The target is the sensor of blue-light using FAD, from Betaproteobacteria.

Target sequence: MTDLVAVAYVSSAAHPFFEDELERLLVGARQANESEGITGVLLYDDGTFFQYIEGPAEGIDRIYKRIKASHEHHGLIQLFNRKVHERNFQDWSMGFTKAPKSMLLSLSQASWEEMVSTHKGKLNVGSGIKLLLEFWSKAVRR

Starting minibinder sequence: MSEFERKREIRDRVAEALAKVGDEYGDEDLKAQLVFLAIPAARGDEALERAAKRGEMLEILEALVDRALRDPRYRDDPDLKRIRDALRRARQ

Co-folded model of the target and the binder:
Amino acid sequence: MTDLVAVAYVSSAAHPFFEDELERLLVGARQANESEGITGVLLYDDGTFFQYIEGPAEGIDRIYKRIKASHEHHGLIQLFNRKVHERNFQDWSMGFTKAPKSMLLSLSQASWEEMVSTHKGKLNVGSGIKLLLEFWSKAVRR
Amino acid sequence: MSEFERKREIRDRVAEALAKVGDEYGDEDLKAQLVFLAIPAARGDEALERAAKRGEMLEILEALVDRALRDPRYRDDPDLKRIRDALRRARQ
């Protein structure tokens, strides 16, 4: 049985990302993450990336190495890397503090908003989800 | 230097300083909460941008955390009090 690992990080975008770039990022990352059995979310907020990913340890290792090497961002700070006993996400998607106009990005945003609504206010959410919701609530309040 | 690059530089320097504080305490939850404070504090605040260039970001973040603790919504937040104390120690 493959161990599940979760990793979360924050980083700075190398440049402002516009919707066509975010669409390409979403499509490419979804394909790569799906091929490795990785679920989670990448949040984009005005030049800041925050990502939570979970999946098999070997897939996480390969994808995280690619993330750390990417020139699309700098200043990566890992928040945690730990074993988890169950998944918190059914797929991998993106979420945005600035409501997107693109159809593709809007569908991904709706998936993220449903996740937020499902867990908002619950006391027994996992620590990784708790941190993700804390980040999101602070980012949205601006 | 573009405005985007200045905000990124400030955010990076603040987040690095706060991550160091969190690492010194060995507390992942504290580290994350400190880094999360840096993200909104770096947006559009010209004073924070100037201080980051001078390496004074910890003092400004301590002031922001103190301001949050004066807000009734956060006055009794034990994590913010812990972060405030950590910022004060890091400046010594």

All structures and binding effects here are model predictions, so experiments might show something different.

## Mutant 1

What is the effect on affinity of mutating the binder's arginine 11 to lysine, glutamate 16 to lysine, phenylalanine 36 to valine and arginine 43 to leucine? In helix 1, Arg11 hydrogen-bonds to target Ser11, Ser12 and Thr48, and Glu16 grazes Ile77. In helix 2, Phe36 lies against target Phe50, Leu79, Leu131 and Phe135, and Arg43 salt-bridges Asp45.

Predicted affinity falls sharply, and no reliable complex emerges. Losing both polar and hydrophobic contacts may be responsible. The starting design remains the running best.

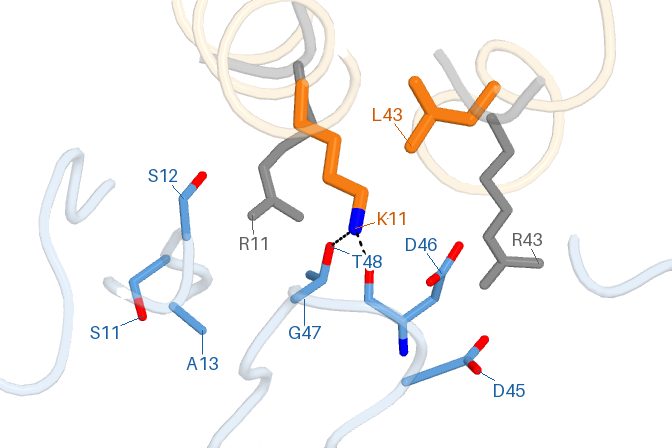
Arginine 11 to lysine and arginine 43 to leucine, with old side chains gray, new ones orange, and target residues, including Ser12 and Asp45, blue. These views use one predicted model apiece and draw its polar contacts as dashes; some don't hold up in repeat predictions, and the text doesn't count them.

## Mutant 2

True or false: mutating glycine 22 to alanine would boost affinity? This helix 1 residue has no lasting contact with the target.

False; predicted affinity drops steeply, and the binder's placement becomes uncertain. Interface contacts do not explain this, though the binder's fold may lack room for a methyl group.

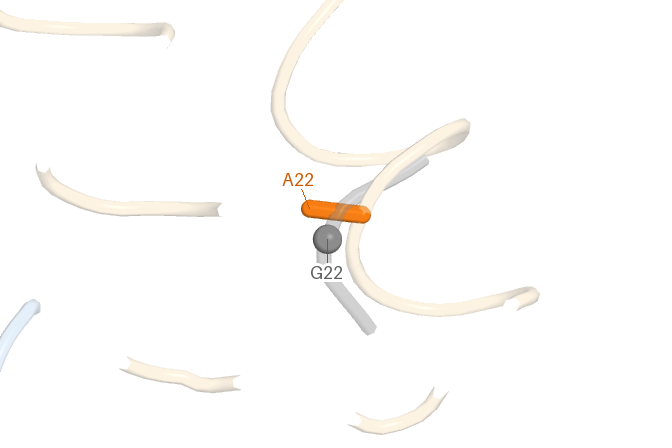
Glycine 22 to alanine, with no target residue near enough to show.

## Mutant 3

How does a mutant with phenylalanine 4 to valine, aspartate 29 to phenylalanine, alanine 32 to glutamate and arginine 43 to aspartate stack up against the running best? Phe4 covers the target's Ala13 to Pro16 loop and Gly47, and Asp29 has no regular partner. Ala32 meets target Leu79 and Leu131, while Arg43 pairs with Asp45.

It is predicted to be far behind, with no dependable binding mode. Placing carboxylates against leucines and beside an aspartate is plausibly costly, but no mutation is isolated.

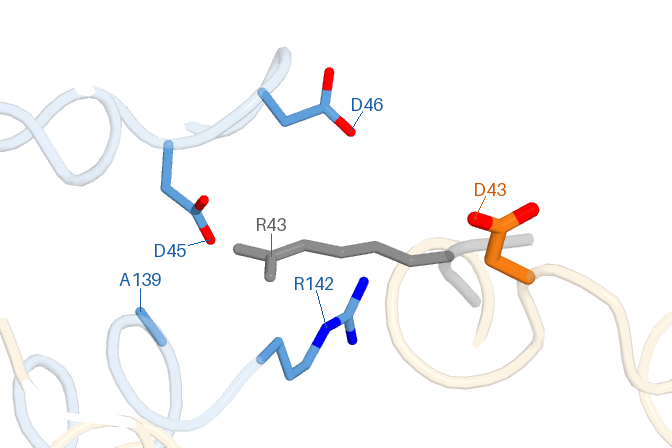
Arginine 43 to aspartate, overlaid on the earlier pose near target Asp45, Asp46 and Arg142.

## Mutant 4

How would mutating proline 40 to leucine change the interaction? Pro40, in binder helix 2, rests against target Arg142.

It is predicted to strengthen it, and this mutant becomes the running best. Leu40 only brushes target Lys138, while binder Phe36 gains packing against that lysine and binder Arg43 stops packing against target Arg142. Proline lacks the amide hydrogen used in helical hydrogen bonds, so the benefit may come from a more regular helix.

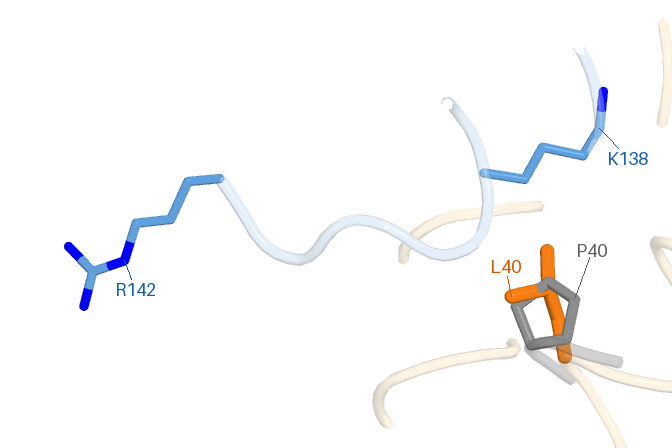
Proline 40 to leucine, beside target Lys138 and Arg142.

## Mutant 5

Does mutating arginine 11 to leucine make the binder bind better? In the running best, Arg11 hydrogen-bonds to target Ser12.

No, modelled binding is much worse, and the binder finds no convincing position. Leucine's side chain cannot form hydrogen bonds, which probably makes it a poor match for this polar strand.

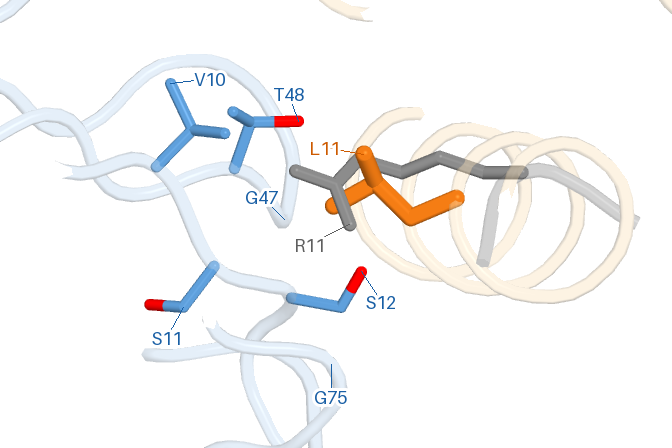
Arginine 11 to leucine, overlaid on the earlier pose near target Ser11, Ser12 and Thr48.

## Mutant 6

Is mutating glutamate 28 to isoleucine affinity-enhancing, affinity-reducing or neutral? Glu28, in binder helix 2, forms a salt bridge with target Arg82.

It is strongly affinity-reducing in the prediction, which leaves the complex unresolved. Isoleucine removes the charge and, being beta-branched, suits a helix less well. Either could contribute.

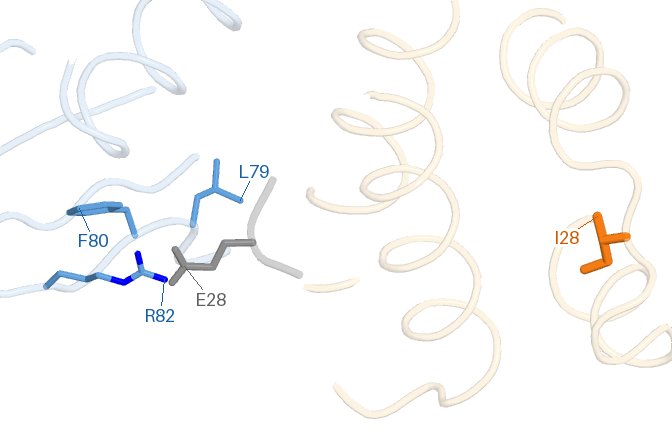
Glutamate 28 to isoleucine, overlaid on the earlier pose near target Phe80 and Arg82.

## Mutant 7

What happens to affinity on mutating phenylalanine 4 to leucine and lysine 31 to glutamine? Phe4 sits against target Ala13, His15, Pro16 and Gly47. Lys31, in helix 2, hydrogen-bonds to the target's Gln78 backbone and leans on Leu79.

Computed affinity decreases greatly, with no trustworthy arrangement of the pair. Leucine may cover the loop less well than a flat ring, or the shorter glutamine may miss the backbone.

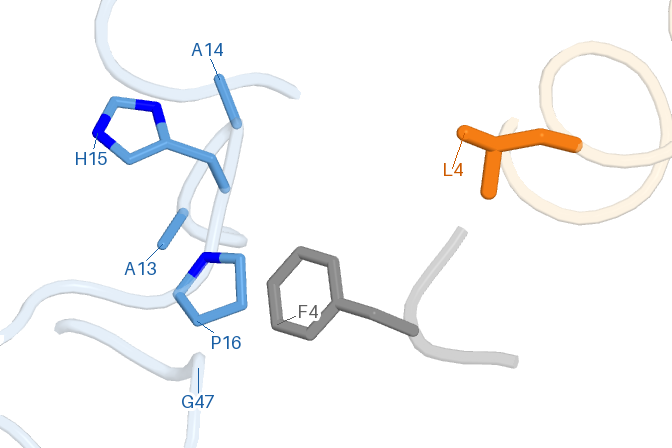
Phenylalanine 4 to leucine, overlaid on the earlier pose near target His15 and Pro16.

## Mutant 8

True or false: combining phenylalanine 4 to methionine, alanine 19 to isoleucine, glutamate 28 to tyrosine and lysine 31 to methionine would raise affinity? On the target, the old residues respectively contact the Pro16 loop, Ile77, Arg82, and Gln78 with Leu79.

False; expected affinity goes far down, and no clear binding mode remains. The new side chains cannot reproduce the salt bridge or the lysine's hydrogen bond, a plausible cause, although the four effects cannot be separated.

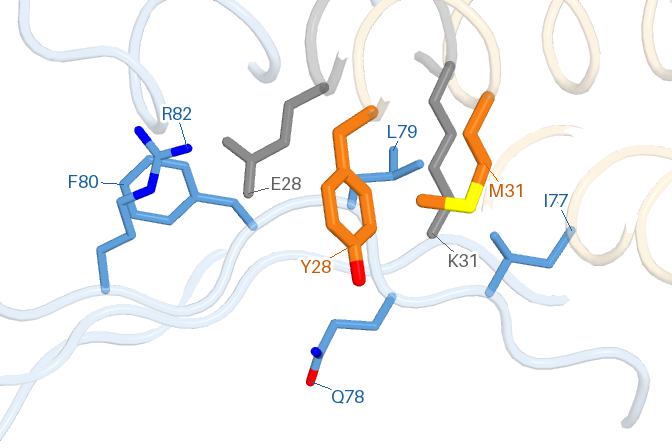
Glutamate 28 to tyrosine and lysine 31 to methionine, overlaid on the earlier pose near target Gln78 and Arg82.

## Mutant 9

How does combining phenylalanine 4 to leucine, arginine 8 to glutamate, phenylalanine 36 to leucine and arginine 54 to serine compare with the running best? Phe4 covers the target's Pro16 loop, and Arg8 touches target Ser12 and His74 while hydrogen-bonding to the Ala14 backbone. Phe36 meets target Phe50, Leu79, Phe135 and Lys138. Arg54, in helix 3, has no consistent partner.

It trails badly in predicted binding and cannot be placed reliably. Losing two aromatic rings and a hydrogen-bond donor may loosen both contacting helices at once.

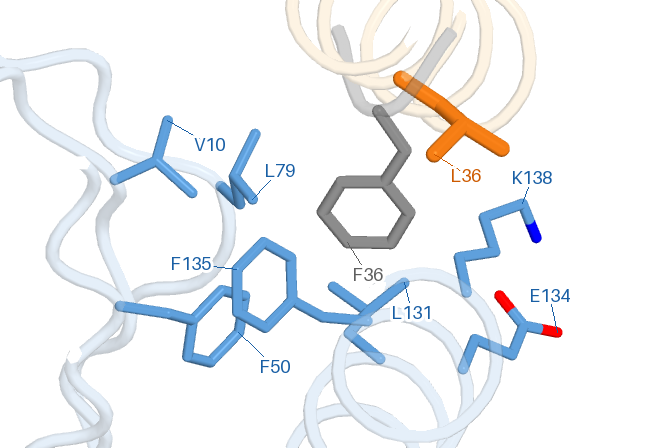
Phenylalanine 36 to leucine, overlaid on the earlier pose near target Phe50, Leu79 and Phe135.

## Mutant 10

How would phenylalanine 4 to tryptophan with glutamate 28 to glycine change the interaction? Phe4 lies on the target's Pro16 loop, and Glu28 pairs with target Arg82.

They are predicted to weaken it severely, leaving the geometry uncertain. Glycine, like isoleucine earlier, removes the salt bridge, and it may also destabilize the helix. Tryptophan's own effect is unknown.

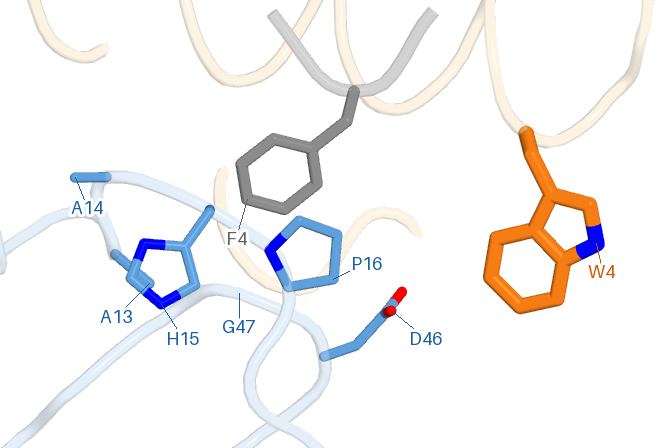
Phenylalanine 4 to tryptophan, overlaid on the earlier pose near target His15, Pro16 and Gly47.

## Mutant 11

Does mutating arginine 8 to lysine improve binding? From helix 1, Arg8 contacts target Ser12 and His74 and hydrogen-bonds to the Ala14 backbone.

No, it is predicted to bind worse. Lys8 touches target Ser12 and Gly47 but loses His74 and the backbone bond. Binder Asp12 gains a hydrogen bond to target His74, while binder Phe36 leaves target Lys138. Since charge is preserved, arginine's reach and hydrogen-bonding geometry probably matter.

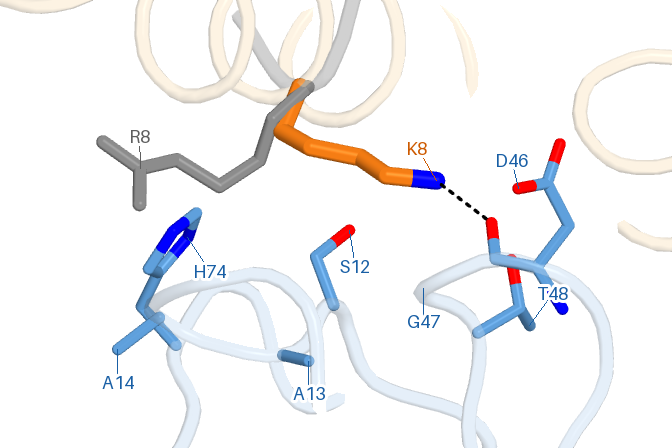
Arginine 8 to lysine, among target Ser12, Ala14, Gly47 and His74.

## Mutant 12

Is lysine 7 to arginine with glycine 55 to valine affinity-enhancing, affinity-reducing or neutral? Neither Lys7, in binder helix 1, nor Gly55, in a binder loop, holds a contact with the target.

The pair is predicted to be strongly affinity-enhancing, and both mutations join Leu40 in the running best. Arg7 salt-bridges target Asp46, and binder Asp12 gains a hydrogen bond to target His74. Val55 makes no persistent target contact but could stiffen its loop, so the new bridge cannot take sole credit.

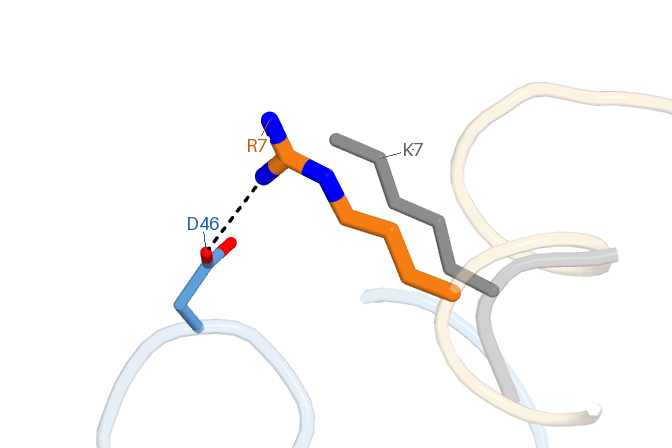
Lysine 7 to arginine, beside target Asp46.

## Mutant 13

What effect does mutating alanine 51 to glycine have on affinity? Ala51 sits in binder helix 3 without a stable target contact.

Predicted affinity decreases sharply, and the docking becomes unreliable. The contacts offer no explanation, but glycine's flexibility may weaken a helix that supports the binding face.

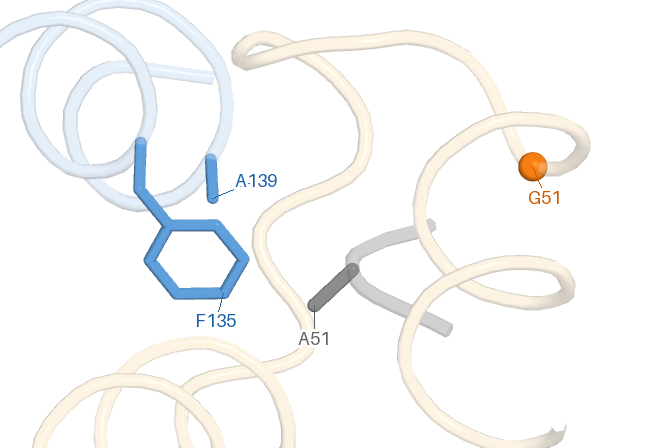
Alanine 51 to glycine, overlaid on the earlier pose with target Phe135 and Ala139.

## Mutant 14

True or false: phenylalanine 4 to tyrosine with lysine 31 to proline would boost affinity? Phe4 still covers the target's Pro16 loop, and Lys31 hydrogen-bonds to the target's Gln78 backbone.

False; computed affinity plunges, with no credible complex. Proline removes that bond and may distort helix 2, although tyrosine's added hydroxyl could also be at fault.

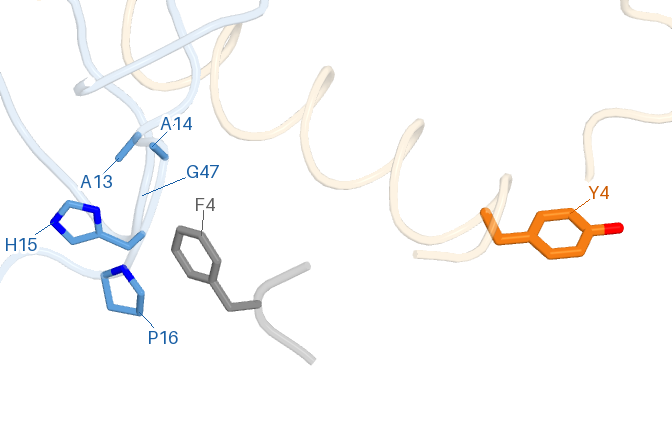
Phenylalanine 4 to tyrosine, overlaid on the earlier pose near target Ala13, His15 and Pro16.

## Mutant 15

How does the leucine 37 to arginine mutant stack up against the running best? Leu37 belongs to binder helix 2 but does not consistently touch the target.

It falls far behind in predicted binding and has no well-defined placement. No lost target contact accounts for this. Perhaps the charge disrupts the binder's own hydrophobic packing.

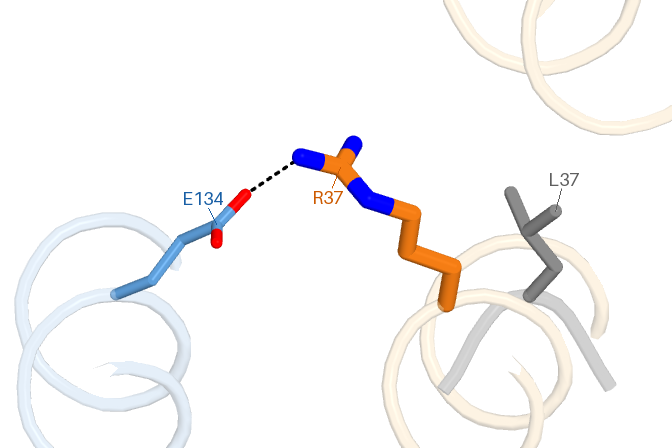
Leucine 37 to arginine, near target Glu134.

## Mutant 16

How would mutating alanine 19 to tyrosine change the interaction? Ala19, in binder helix 1, sets its methyl group against target Ile77.

It is expected to weaken it greatly. Tyr19 still contacts Ile77, but binder Lys31 loses its hydrogen bond to the target's Gln78 backbone. The bulky ring may wedge the binder away from this strand.

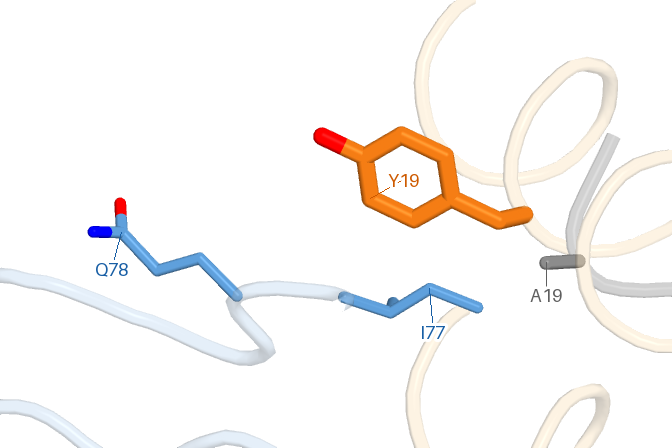
Alanine 19 to tyrosine, beside target Ile77 and Gln78.

## Mutant 17

Does binding improve with aspartate 29 to histidine, phenylalanine 36 to tyrosine, leucine 40 to alanine and isoleucine 60 to glutamate? In the running best, Asp29 hydrogen-bonds to target Ser127 and the Gly128 backbone. Phe36 meets target Leu132 and Phe135, Leu40 also touches Phe135, and Ile60, in helix 4, has no regular target partner.

Yes, predicted binding goes up, and all four mutations enter the running best. His29 hydrogen-bonds to target Glu134 and Tyr36 lies against target Lys138, while Ala40 and Glu60 make no lasting target contact. Binder Asp12 and Lys31 gain packing against target Gly75 and Leu79, respectively, but the salt bridge to target Asp46 from Arg7 and the hydrogen bond to target His74 from Asp12 disappear.

Histidine and tyrosine may suit the charged residues of this target helix, though no mutation can be credited alone. Alanine's acceptance fits the idea that the earlier gain at position 40 comes from removing proline.

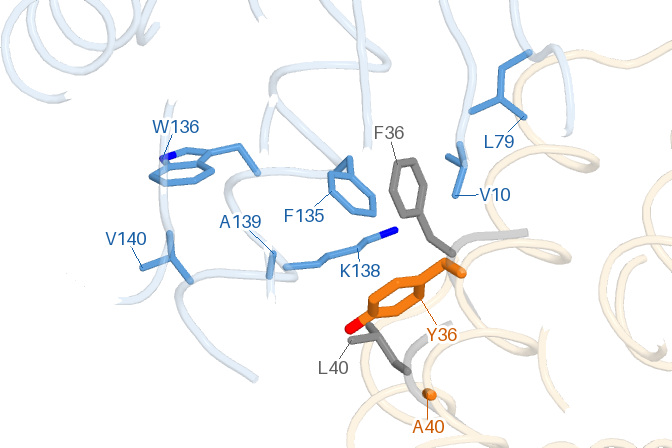
Phenylalanine 36 to tyrosine and leucine 40 to alanine, near target Phe135 and Lys138.

## Mutant 18

Is the combination of arginine 8 to glutamine, alanine 15 to glutamate, alanine 19 to lysine and arginine 43 to histidine affinity-enhancing, affinity-reducing or neutral? Arg8 engages target Ser12, Ala14 and His74. Ala15 skims target Ile77, and Ala19 rests on it. Arg43 salt-bridges target Asp45 and Asp46, beside the like-charged Arg142.

It is modelled as heavily affinity-reducing, without a dependable bound structure. Losing both arginines' polar networks and crowding a hydrophobic residue with charges are each plausible causes.

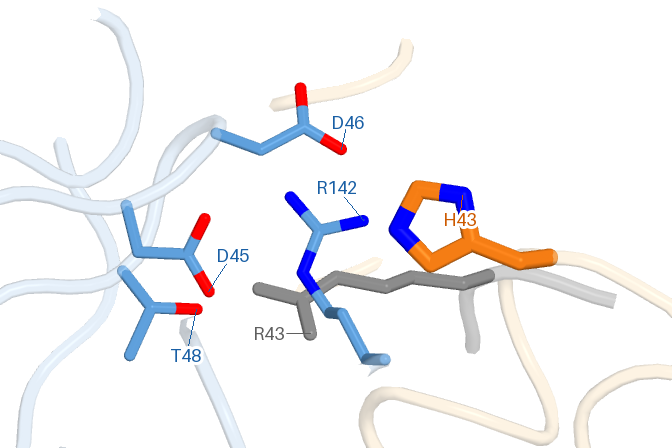
Arginine 43 to histidine, overlaid on the earlier pose near target Asp45, Asp46 and Arg142.

## Mutant 19

What is the effect on affinity of alanine 15 to serine with arginine 50 to glutamate? Ala15, in helix 1, lightly touches target Ile77, and Arg50, in helix 3, just reaches target Arg142.

Predicted affinity decreases, so the running best stands. Ser15 still grazes Ile77, and Glu50 forms no steady pairing with Arg142. Binder Arg7 and Asp12 recover their bonds to target Asp46 and His74, and His29 meets target Gly126, but packing against target Gly75, Leu79 and Lys138, by Asp12, Lys31 and Tyr36 respectively, is lost. Those losses may outweigh the gains.

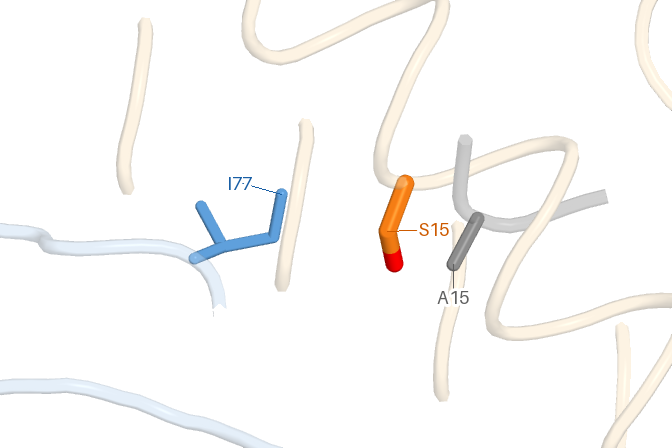
Alanine 15 to serine, beside target Ile77.

## What the predictions favor

The best design overall is mutant 17: MSEFERRREIRDRVAEALAKVGDEYGDEHLKAQLVYLAIAAARGDEALERAAKRVEMLEELEALVDRALRDPRYRDDPDLKRIRDALRRARQ

It is predicted to bind far better than the start, with a confidently modelled interface. Its net mutations are lysine 7 to arginine, aspartate 29 to histidine, phenylalanine 36 to tyrosine, proline 40 to alanine, glycine 55 to valine and isoleucine 60 to glutamate.

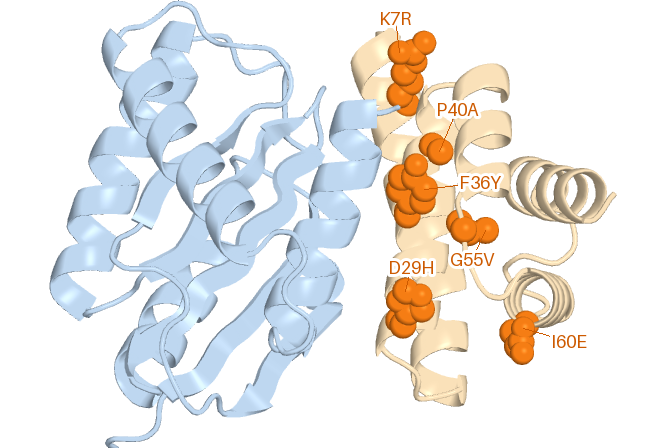
The final complex, with the target pale blue, the binder pale orange and side chains that differ from the start as orange spheres.

On binder helix 1, the predictions favor arginines at 8 and 11 for hydrogen bonds around target Ser12 and Ala14, and a small residue at 19 against Ile77. On helix 2, they favor glutamate at 28 opposite target Arg82. Single mutations support each of these choices.

Evidence from combined mutations is less direct. It favors binder Phe4 on the target's Pro16 loop, Lys31 at the target's Gln78 backbone, an aromatic ring at 36 against the target helix bearing Lys138, and Arg43 beside target Asp45 and Asp46. Arg7 arrives with a large predicted gain, though its salt bridge appears dispensable.

The predictions argue against proline in helix 2, bulk at 19, and hydrophobic replacements for the charged residues at 11 and 28. They also favor keeping binder Gly22, Leu37 and Ala51, which may maintain the fold that presents both helices to the target.